# Nanobody swaps against a YdhG-like domain-containing protein

The target is a YdhG-like domain-containing protein: MGTIDDYLGGLDDHDRAAIERVYAIARELVPEAEQGTSYGMPALIYHGKPLLSVMRTKKHIGVYPFGQDAVTAAAPLLDGFDHDKGTIRFQPNTPLPDDTIAAFVLFRRDQIG

Starting nanobody, numbered sequentially along the chain: EVQLVESGGGLVQPGGSLRLSCAASGRTFSELVMGWFRQAPGQEREFVALITSTDGKTDYSDSAKGRFTISRDNAKNTVYLQMNSLKPEDTGVYFCAALLLRGRPELYWGQGTQVTVSS

Here is the predicted structure of the unmutated complex.
Amino acid sequence: MGTIDDYLGGLDDHDRAAIERVYAIARELVPEAEQGTSYGMPALIYHGKPLLSVMRTKKHIGVYPFGQDAVTAAAPLLDGFDHDKGTIRFQPNTPLPDDTIAAFVLFRRDQIG
Amino acid sequence: EVQLVESGGGLVQPGGSLRLSCAASGRTFSELVMGWFRQAPGQEREFVALITSTDGKTDYSDSAKGRFTISRDNAKNTVYLQMNSLKPEDTGVYFCAALLLRGRPELYWGQGTQVTVSS
């Protein structure tokens, strides 16, 4: 029914499992978040602002925690993972650690307030 | 539950130094990832520095690199931020943060300590 659920339904099993895992961790940490759309992407929305989007691209899975500082605050926990100012990247067979996901989700949650 | 109490803020001239301290209680300190964040009036809280729990690995924002040093003393349950070469743009409330990753992850904040860099 939701935007993320619809998006996941269109993915192959390998990508779907990898992306579902990130969203599941985020939803456990921020159960108030709801599915929506931000910047044309399915996303978790918390208090009317984008919390997280996770999308398959041609070469990788991209994680968009929204907000410039969310990636920077998680950076000490991103060792071995490609990232830039607004994006963290991973491959399905090399998933982000739970601790890394928790860090950027919780920071963004509290940034939104 | 983690409780955090910051100290060491104050008024300082540009180019000066301050050392912030944050005492933690309520959980085993060695399990906590510790960090410093700051917030200027009318702005969002921004990352300054972070130090991991087990290997003591550190990272800094671009504005803090080369000027600020985060350290921890597990025997005293305390994290420090040494701030050198302070600039007016460093003015803000500095918050200690503790990230608990064991069990259900949670992020805890102190009440903040004011740092003012002005002539």

All structures and binding effects here come from computation, not experiment.

Mutant 1. Leu50Ile comes out ahead of the starting design in the prediction and is carried forward. In the binder's CDR2, leucine touches only target Pro76, while isoleucine also reaches Ala73 and Phe107. Branching nearer the backbone seems to fit this nonpolar patch better. Polar contacts shift too: binder Asp62 gains a salt bridge to target Lys85, for example, while binder Glu106 loses one to target Arg109.

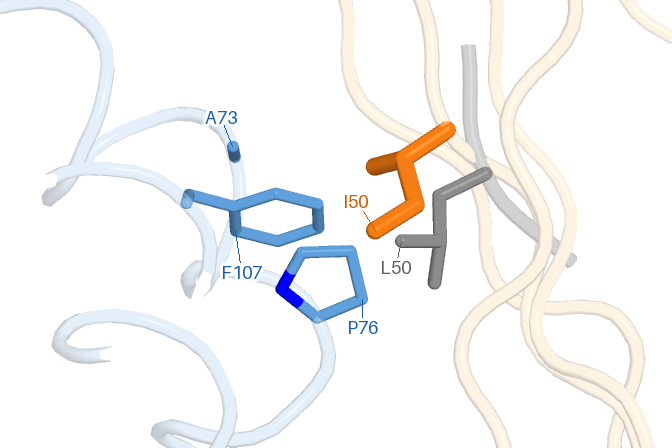
Leu50Ile with target Ala73, Pro76 and Phe107, showing the old side chain in gray, the new one in orange and target residues in blue. Each close-up shows one of several predicted models, with close polar atoms joined by dashes; the description keeps to bonds found in a majority of the models.

Mutant 2. Leu101Asn + Arg104Ser + Pro105Asp falls far behind the best design so far in the prediction. In CDR3, Leu101 rests against target Asp99, Arg104 hydrogen-bonds to the backbone of target Glu28, and Pro105 lies on target Leu29 and Ala102. The mutant has no reliable bound model. Lost packing and added negative charge near target Asp99 are both plausible causes.

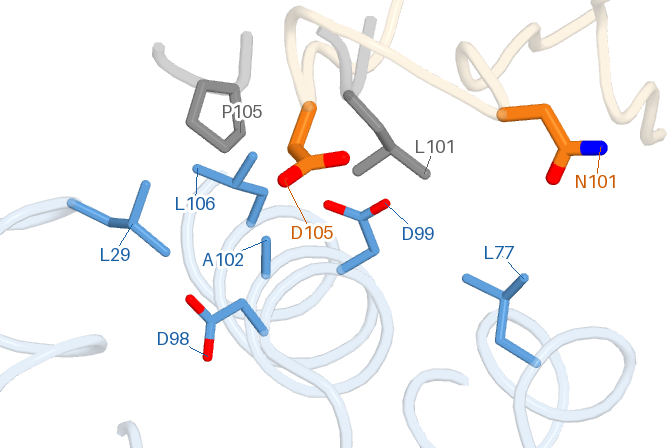
Pro105Asp and Leu101Asn near target Leu29, Leu77, Asp99 and Ala102.

Mutant 3. Lys57Arg + Thr58Val + Leu107Lys is strongly disfavored by the calculation, which cannot place it with confidence. Beforehand, CDR2 Lys57 pairs with target Asp79, Thr58 grazes target Pro76, and CDR3 Leu107 sits against target Leu106, Phe107 and Asp110. Burying a lysine against two hydrophobic side chains may be costly, though the three swaps are not separated here.

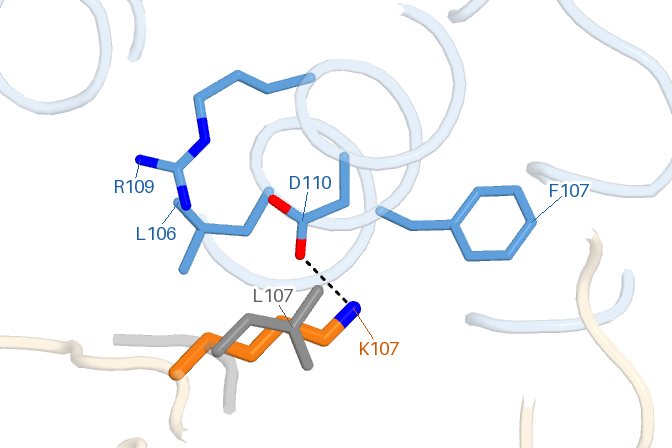
Leu107Lys beside target Leu106, Phe107, Arg109 and Asp110.

Mutant 4. Leu99Asn is predicted to bind much more weakly. This CDR3 leucine covers Ala103 and Phe107 on a target helix, and with asparagine no dependable complex emerges. The two side chains are of similar size, which suggests that the site needs nonpolar character: an amide would give up water without finding good hydrogen-bond partners.

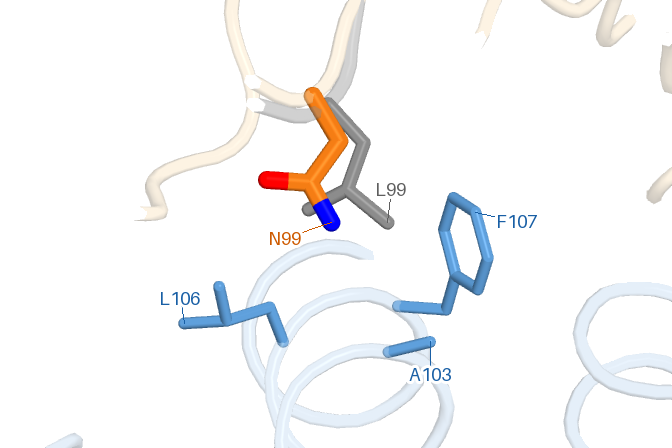
Leu99Asn laid onto the earlier design's pose, with target Ala103, Leu106 and Phe107.

Mutant 5. With Leu107Ile, predicted affinity is much lower. Isoleucine keeps the contacts with target Leu106 and Phe107 but loses Asp110, and binder Leu99 no longer touches target Phe107. Binder Glu106 regains its salt bridge to target Arg109, evidently without making up the loss. Since both side chains are hydrophobic, shape is the likely issue.

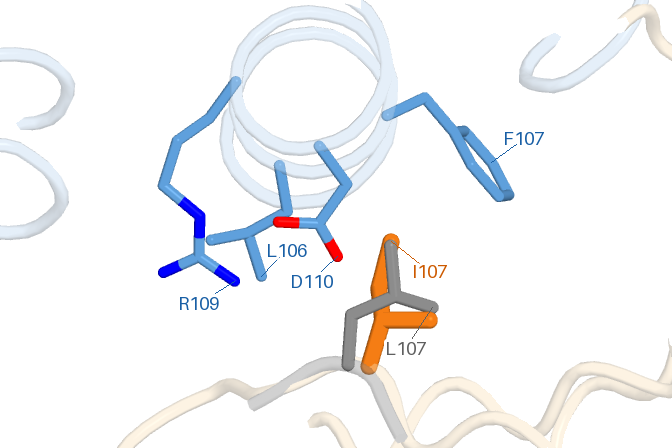
Leu107Ile among target Leu106, Phe107, Arg109 and Asp110.

Mutant 6. Leu101Ala has a large negative predicted effect. The binder's leucine leans on target Asp99, and the alanine mutant cannot be positioned reliably. A methyl group is probably too short to keep that packing, although one contact hardly explains so large a drop. Leucine may also support the shape of CDR3.

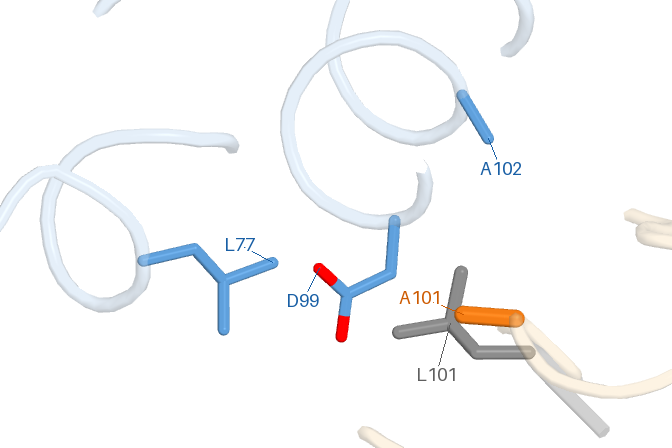
Leu101Ala with target Leu77, Asp99 and Ala102.

Mutant 7. The calculation heavily disfavors Ile50Thr + Asp59Glu + Leu107Phe and leaves its placement uncertain. Binder Ile50 and Asp59 both flank target Pro76, while binder Leu107 meets target Leu106, Phe107 and Asp110. Threonine brings a hydroxyl to a nonpolar patch, glutamate lengthens an acidic side chain, and phenylalanine adds bulk at a shape-sensitive site. Any of these could contribute.

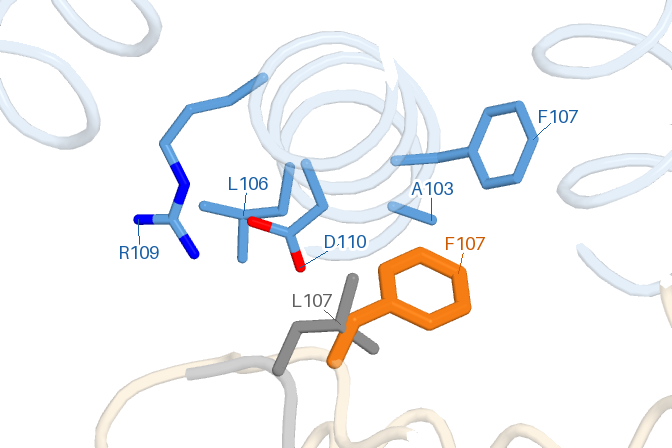
Leu107Phe next to target Ala103, Leu106, Phe107 and Asp110.

Mutant 8. Arg104Gly comes out far behind in the prediction. The CDR3 arginine hydrogen-bonds to the backbone of target Glu28, and the glycine mutant yields no trustworthy complex. Glycine both removes the side chain and frees the backbone, so the cost could reflect the lost bond, a floppier loop, or both.

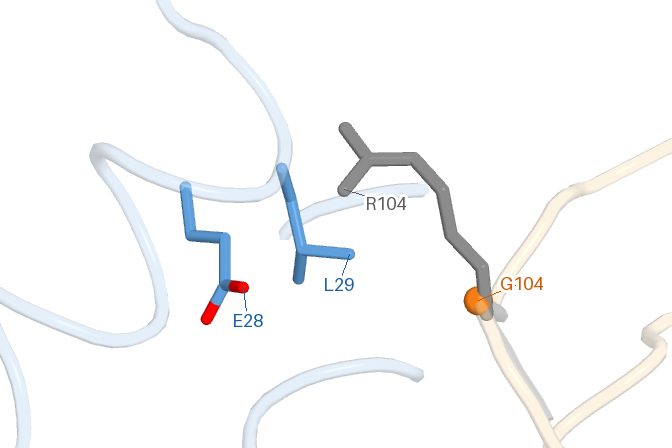
Arg104Gly near target Glu28 and Leu29.

Mutant 9. Val33Tyr + Leu100Ala + Pro105Arg is predicted to bind more tightly and becomes the best design so far. In CDR1, Tyr33 reaches target Leu77, where valine has no steady contact. Binder Arg105 gives up proline's contact with target Leu29, keeps Ala102 and adds a salt bridge to Asp99. Binder position 100 has no lasting target contact either way. Elsewhere, binder Glu106 pairs again with target Arg109, while framework Glu44 and Arg45 lose polar contacts. The new packing and charge pairing may both help, but no single swap can take the credit.

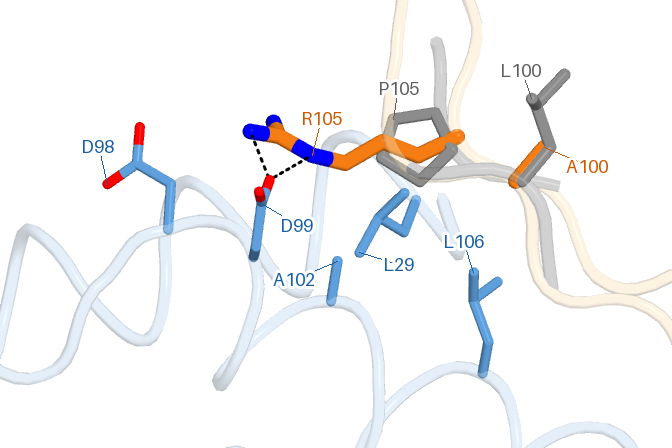
Pro105Arg and Leu100Ala with target Leu29, Asp98, Asp99 and Ala102.

Mutant 10. For Tyr33Asn + Arg105Tyr + Leu107Ile, predicted affinity is far lower than for the best design so far, and the bound arrangement is unresolved. The swaps remove the ring touching target Leu77 and the charge paired with target Asp99. They also repeat Leu107Ile, costly by itself in mutant 5, so the share of the other two is unknown.

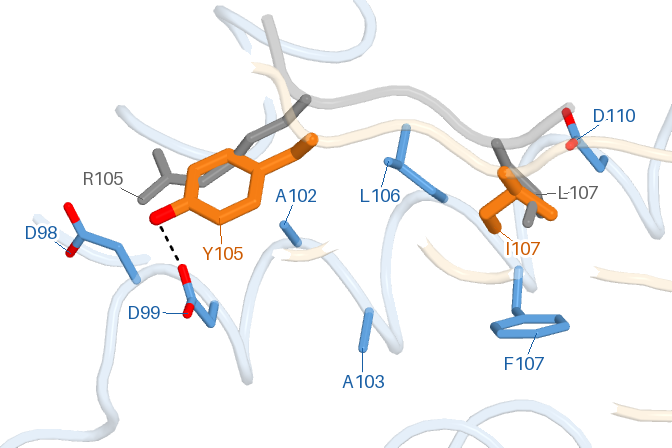
Arg105Tyr and Leu107Ile along target Asp99, Ala102, Leu106, Phe107 and Asp110.

Mutant 11. Leu101Tyr is sharply disfavored by the calculation. Leucine's contact with target Asp99 gives way to a complex too uncertain to interpret. With both small alanine and large tyrosine faring poorly, this binder position appears to need a particular fit, which extra bulk does not supply.

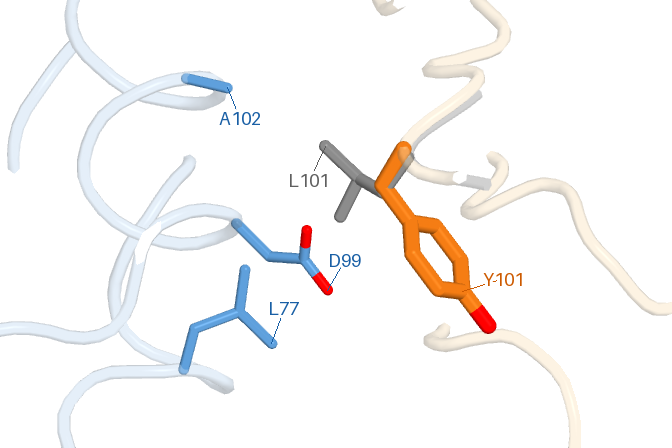
Leu101Tyr beside target Leu77, Asp99 and Ala102.

Mutant 12. Lys57Arg leaves predicted affinity about the same, so the binder keeps lysine. Arginine preserves the salt bridge to target Asp79 and adds both packing against target Pro76 and a hydrogen bond to its backbone. These extra contacts bring no clear benefit, suggesting that the shared positive charge is what counts.

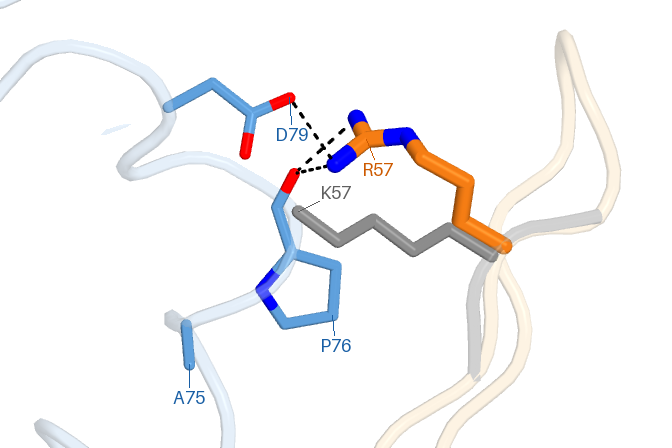
Lys57Arg with target Ala75, Pro76 and Asp79.

Mutant 13. The predicted effect of Leu101Lys is strongly negative. Because the leucine lies against target Asp99, lysine might seem to offer a salt bridge, yet no convincing bound structure results. Leucine probably supplies a branched nonpolar surface that a flexible, charged chain cannot replace, even beside an acid.

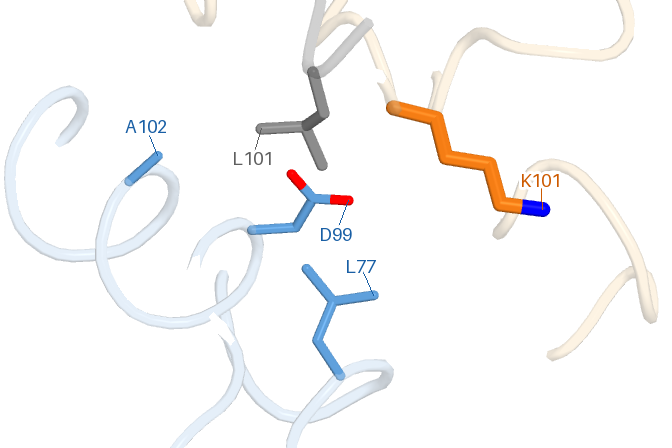
Leu101Lys near target Leu77, Asp99 and Ala102.

Mutant 14. Tyr33Leu + Ile50Phe + Leu107Phe is predicted to bind far more weakly, with no settled placement. In the best design so far, Tyr33 touches target Leu77, and Ile50 and Leu107 both press on target Phe107. Two more rings around that residue may overcrowd it, though the loss of tyrosine could matter too.

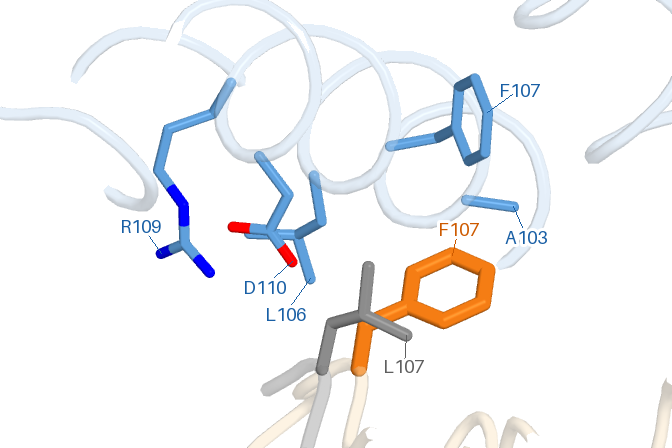
Leu107Phe with target Ala103, Leu106, Phe107 and Arg109.

Mutant 15. Lys57Tyr + Leu101Arg + Glu106Lys lands far behind in the prediction, and its contacts cannot be assigned. The swaps take away the binder's salt-bridge partners for target Asp79 and Arg109, and the new Lys106 may repel that arginine. The sensitive binder Leu101 is replaced as well, so this result does not show how much either bridge is worth.

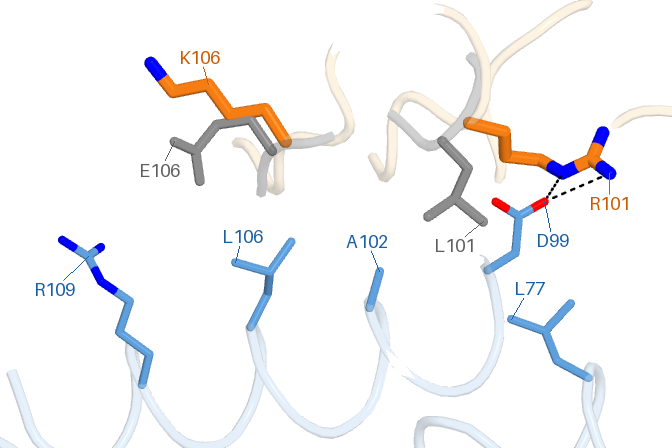
Leu101Arg and Glu106Lys with target Leu77, Asp99, Leu106 and Arg109.

Mutant 16. Arg105Glu gives a much lower predicted affinity. Arginine pairs with target Asp99 and rests on Ala102, whereas glutamate loses both contacts and puts a negative charge close to that aspartate. Attraction apparently turns into repulsion, which fits the idea that binder Arg105 contributes to the gain in mutant 9.

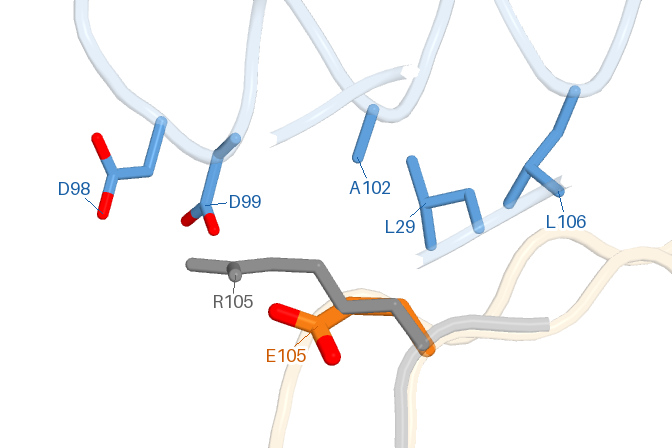
Arg105Glu beside target Asp98, Asp99 and Ala102.

Mutant 17. Asp59Asn is favored by the calculation and is carried forward. This CDR2 position stays against target Pro76 and gains a hydrogen bond to the backbone of target Thr72, while binder Ile50 recovers its contact with target Ala73. The likely reason is that asparagine, with nearly the same shape, can donate a hydrogen bond to a backbone carbonyl, which charged aspartate cannot.

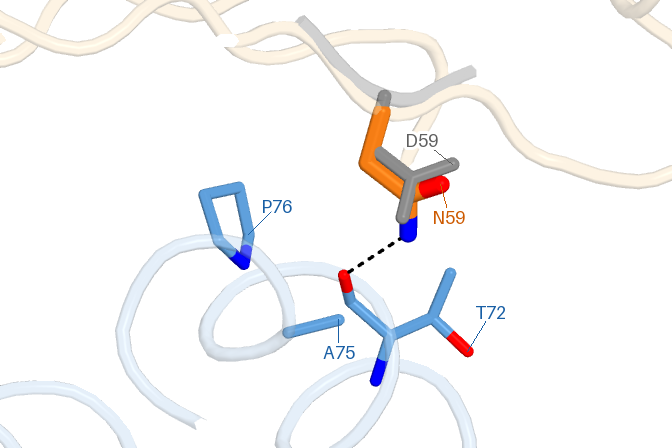
Asp59Asn with target Thr72, Ala75 and Pro76.

Mutant 18. Ile50Arg + Asn59Phe + Leu101Phe is predicted to bind much more weakly than the best design so far and gives no credible complex. Arginine puts a charge where isoleucine meets target Ala73, Pro76 and Phe107. Binder Phe59 cannot make asparagine's hydrogen bond to target Thr72, and the leucine against target Asp99 is gone. Each is a plausible penalty.

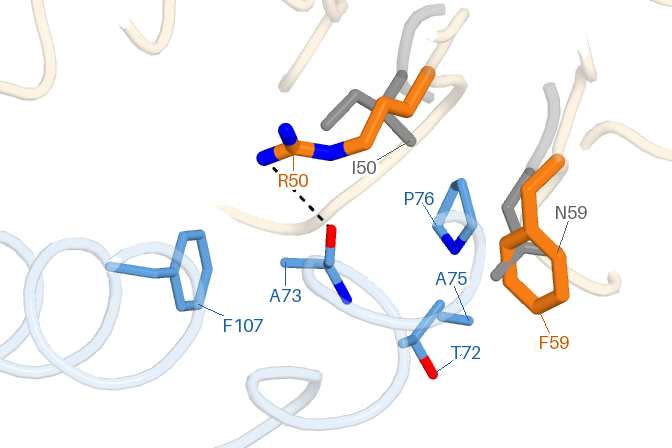
Ile50Arg and Asn59Phe near target Thr72, Ala73, Pro76 and Phe107.

Mutant 19. Glu106Asp comes out about level in the prediction and is not kept. The shorter CDR3 acid still forms the salt bridge to target Arg109, and binder Leu101 picks up a contact with target Leu77. The flexible arginine seems able to accommodate either length.

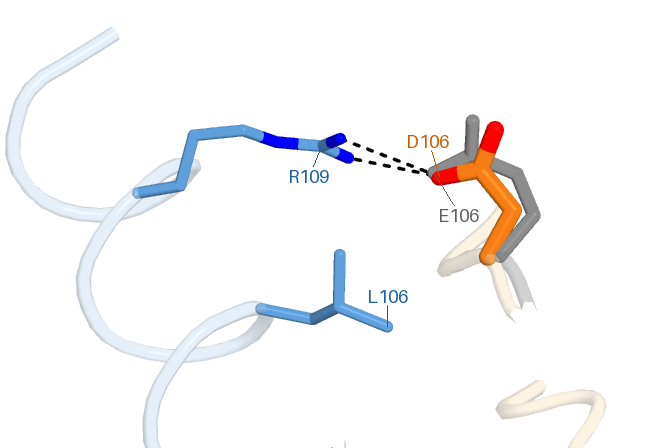
Glu106Asp beside target Leu106 and Arg109.

The best design overall is mutant 17, which carries Val33Tyr + Leu50Ile + Asp59Asn + Leu100Ala + Pro105Arg. It comes out far ahead of the starting nanobody in the prediction, and its interface is modelled with confidence.

Final sequence: EVQLVESGGGLVQPGGSLRLSCAASGRTFSELYMGWFRQAPGQEREFVAIITSTDGKTNYSDSAKGRFTISRDNAKNTVYLQMNSLKPEDTGVYFCAALALRGRRELYWGQGTQVTVSS

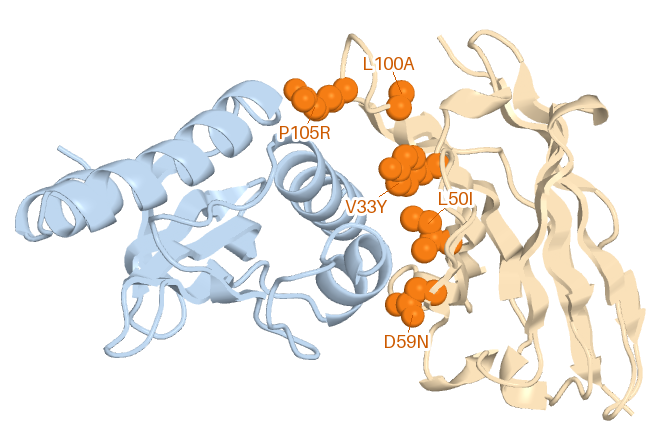
The whole final complex, with the target in pale blue, the binder in pale orange and the side chains that differ from the start as orange spheres.

Against this target, the predictions favor a closely fitted aliphatic core. Binder Ile50, Leu99 and Leu107 surround target Phe107, with Ile50 also covering target Ala73 and Pro76. Branching matters, since isoleucine is preferred at binder position 50 and leucine at 107. Binder position 101 favors leucine over alanine, tyrosine or lysine. Framework Phe37, Phe47 and Trp109 extend the modelled interface but are never varied, and binder Tyr33 adds a contact with target Leu77 whose separate value is unknown.

Around that core, the predictions favor matched polar partners: arginine at binder position 105 for target Asp99, lysine or arginine at 57 for target Asp79, either acid at 106 for target Arg109, and asparagine at 59 for the backbone of target Thr72. Binder Arg104 is preferred to glycine, although its hydrogen bond is not among the final contacts. The changes to avoid in the binder are a polar residue in place of Leu99, an acid at 105, and altered size or shape at Leu101 or Leu107. Charges and aromatic rings at 50 or 107 also look risky, though they appear only alongside other swaps.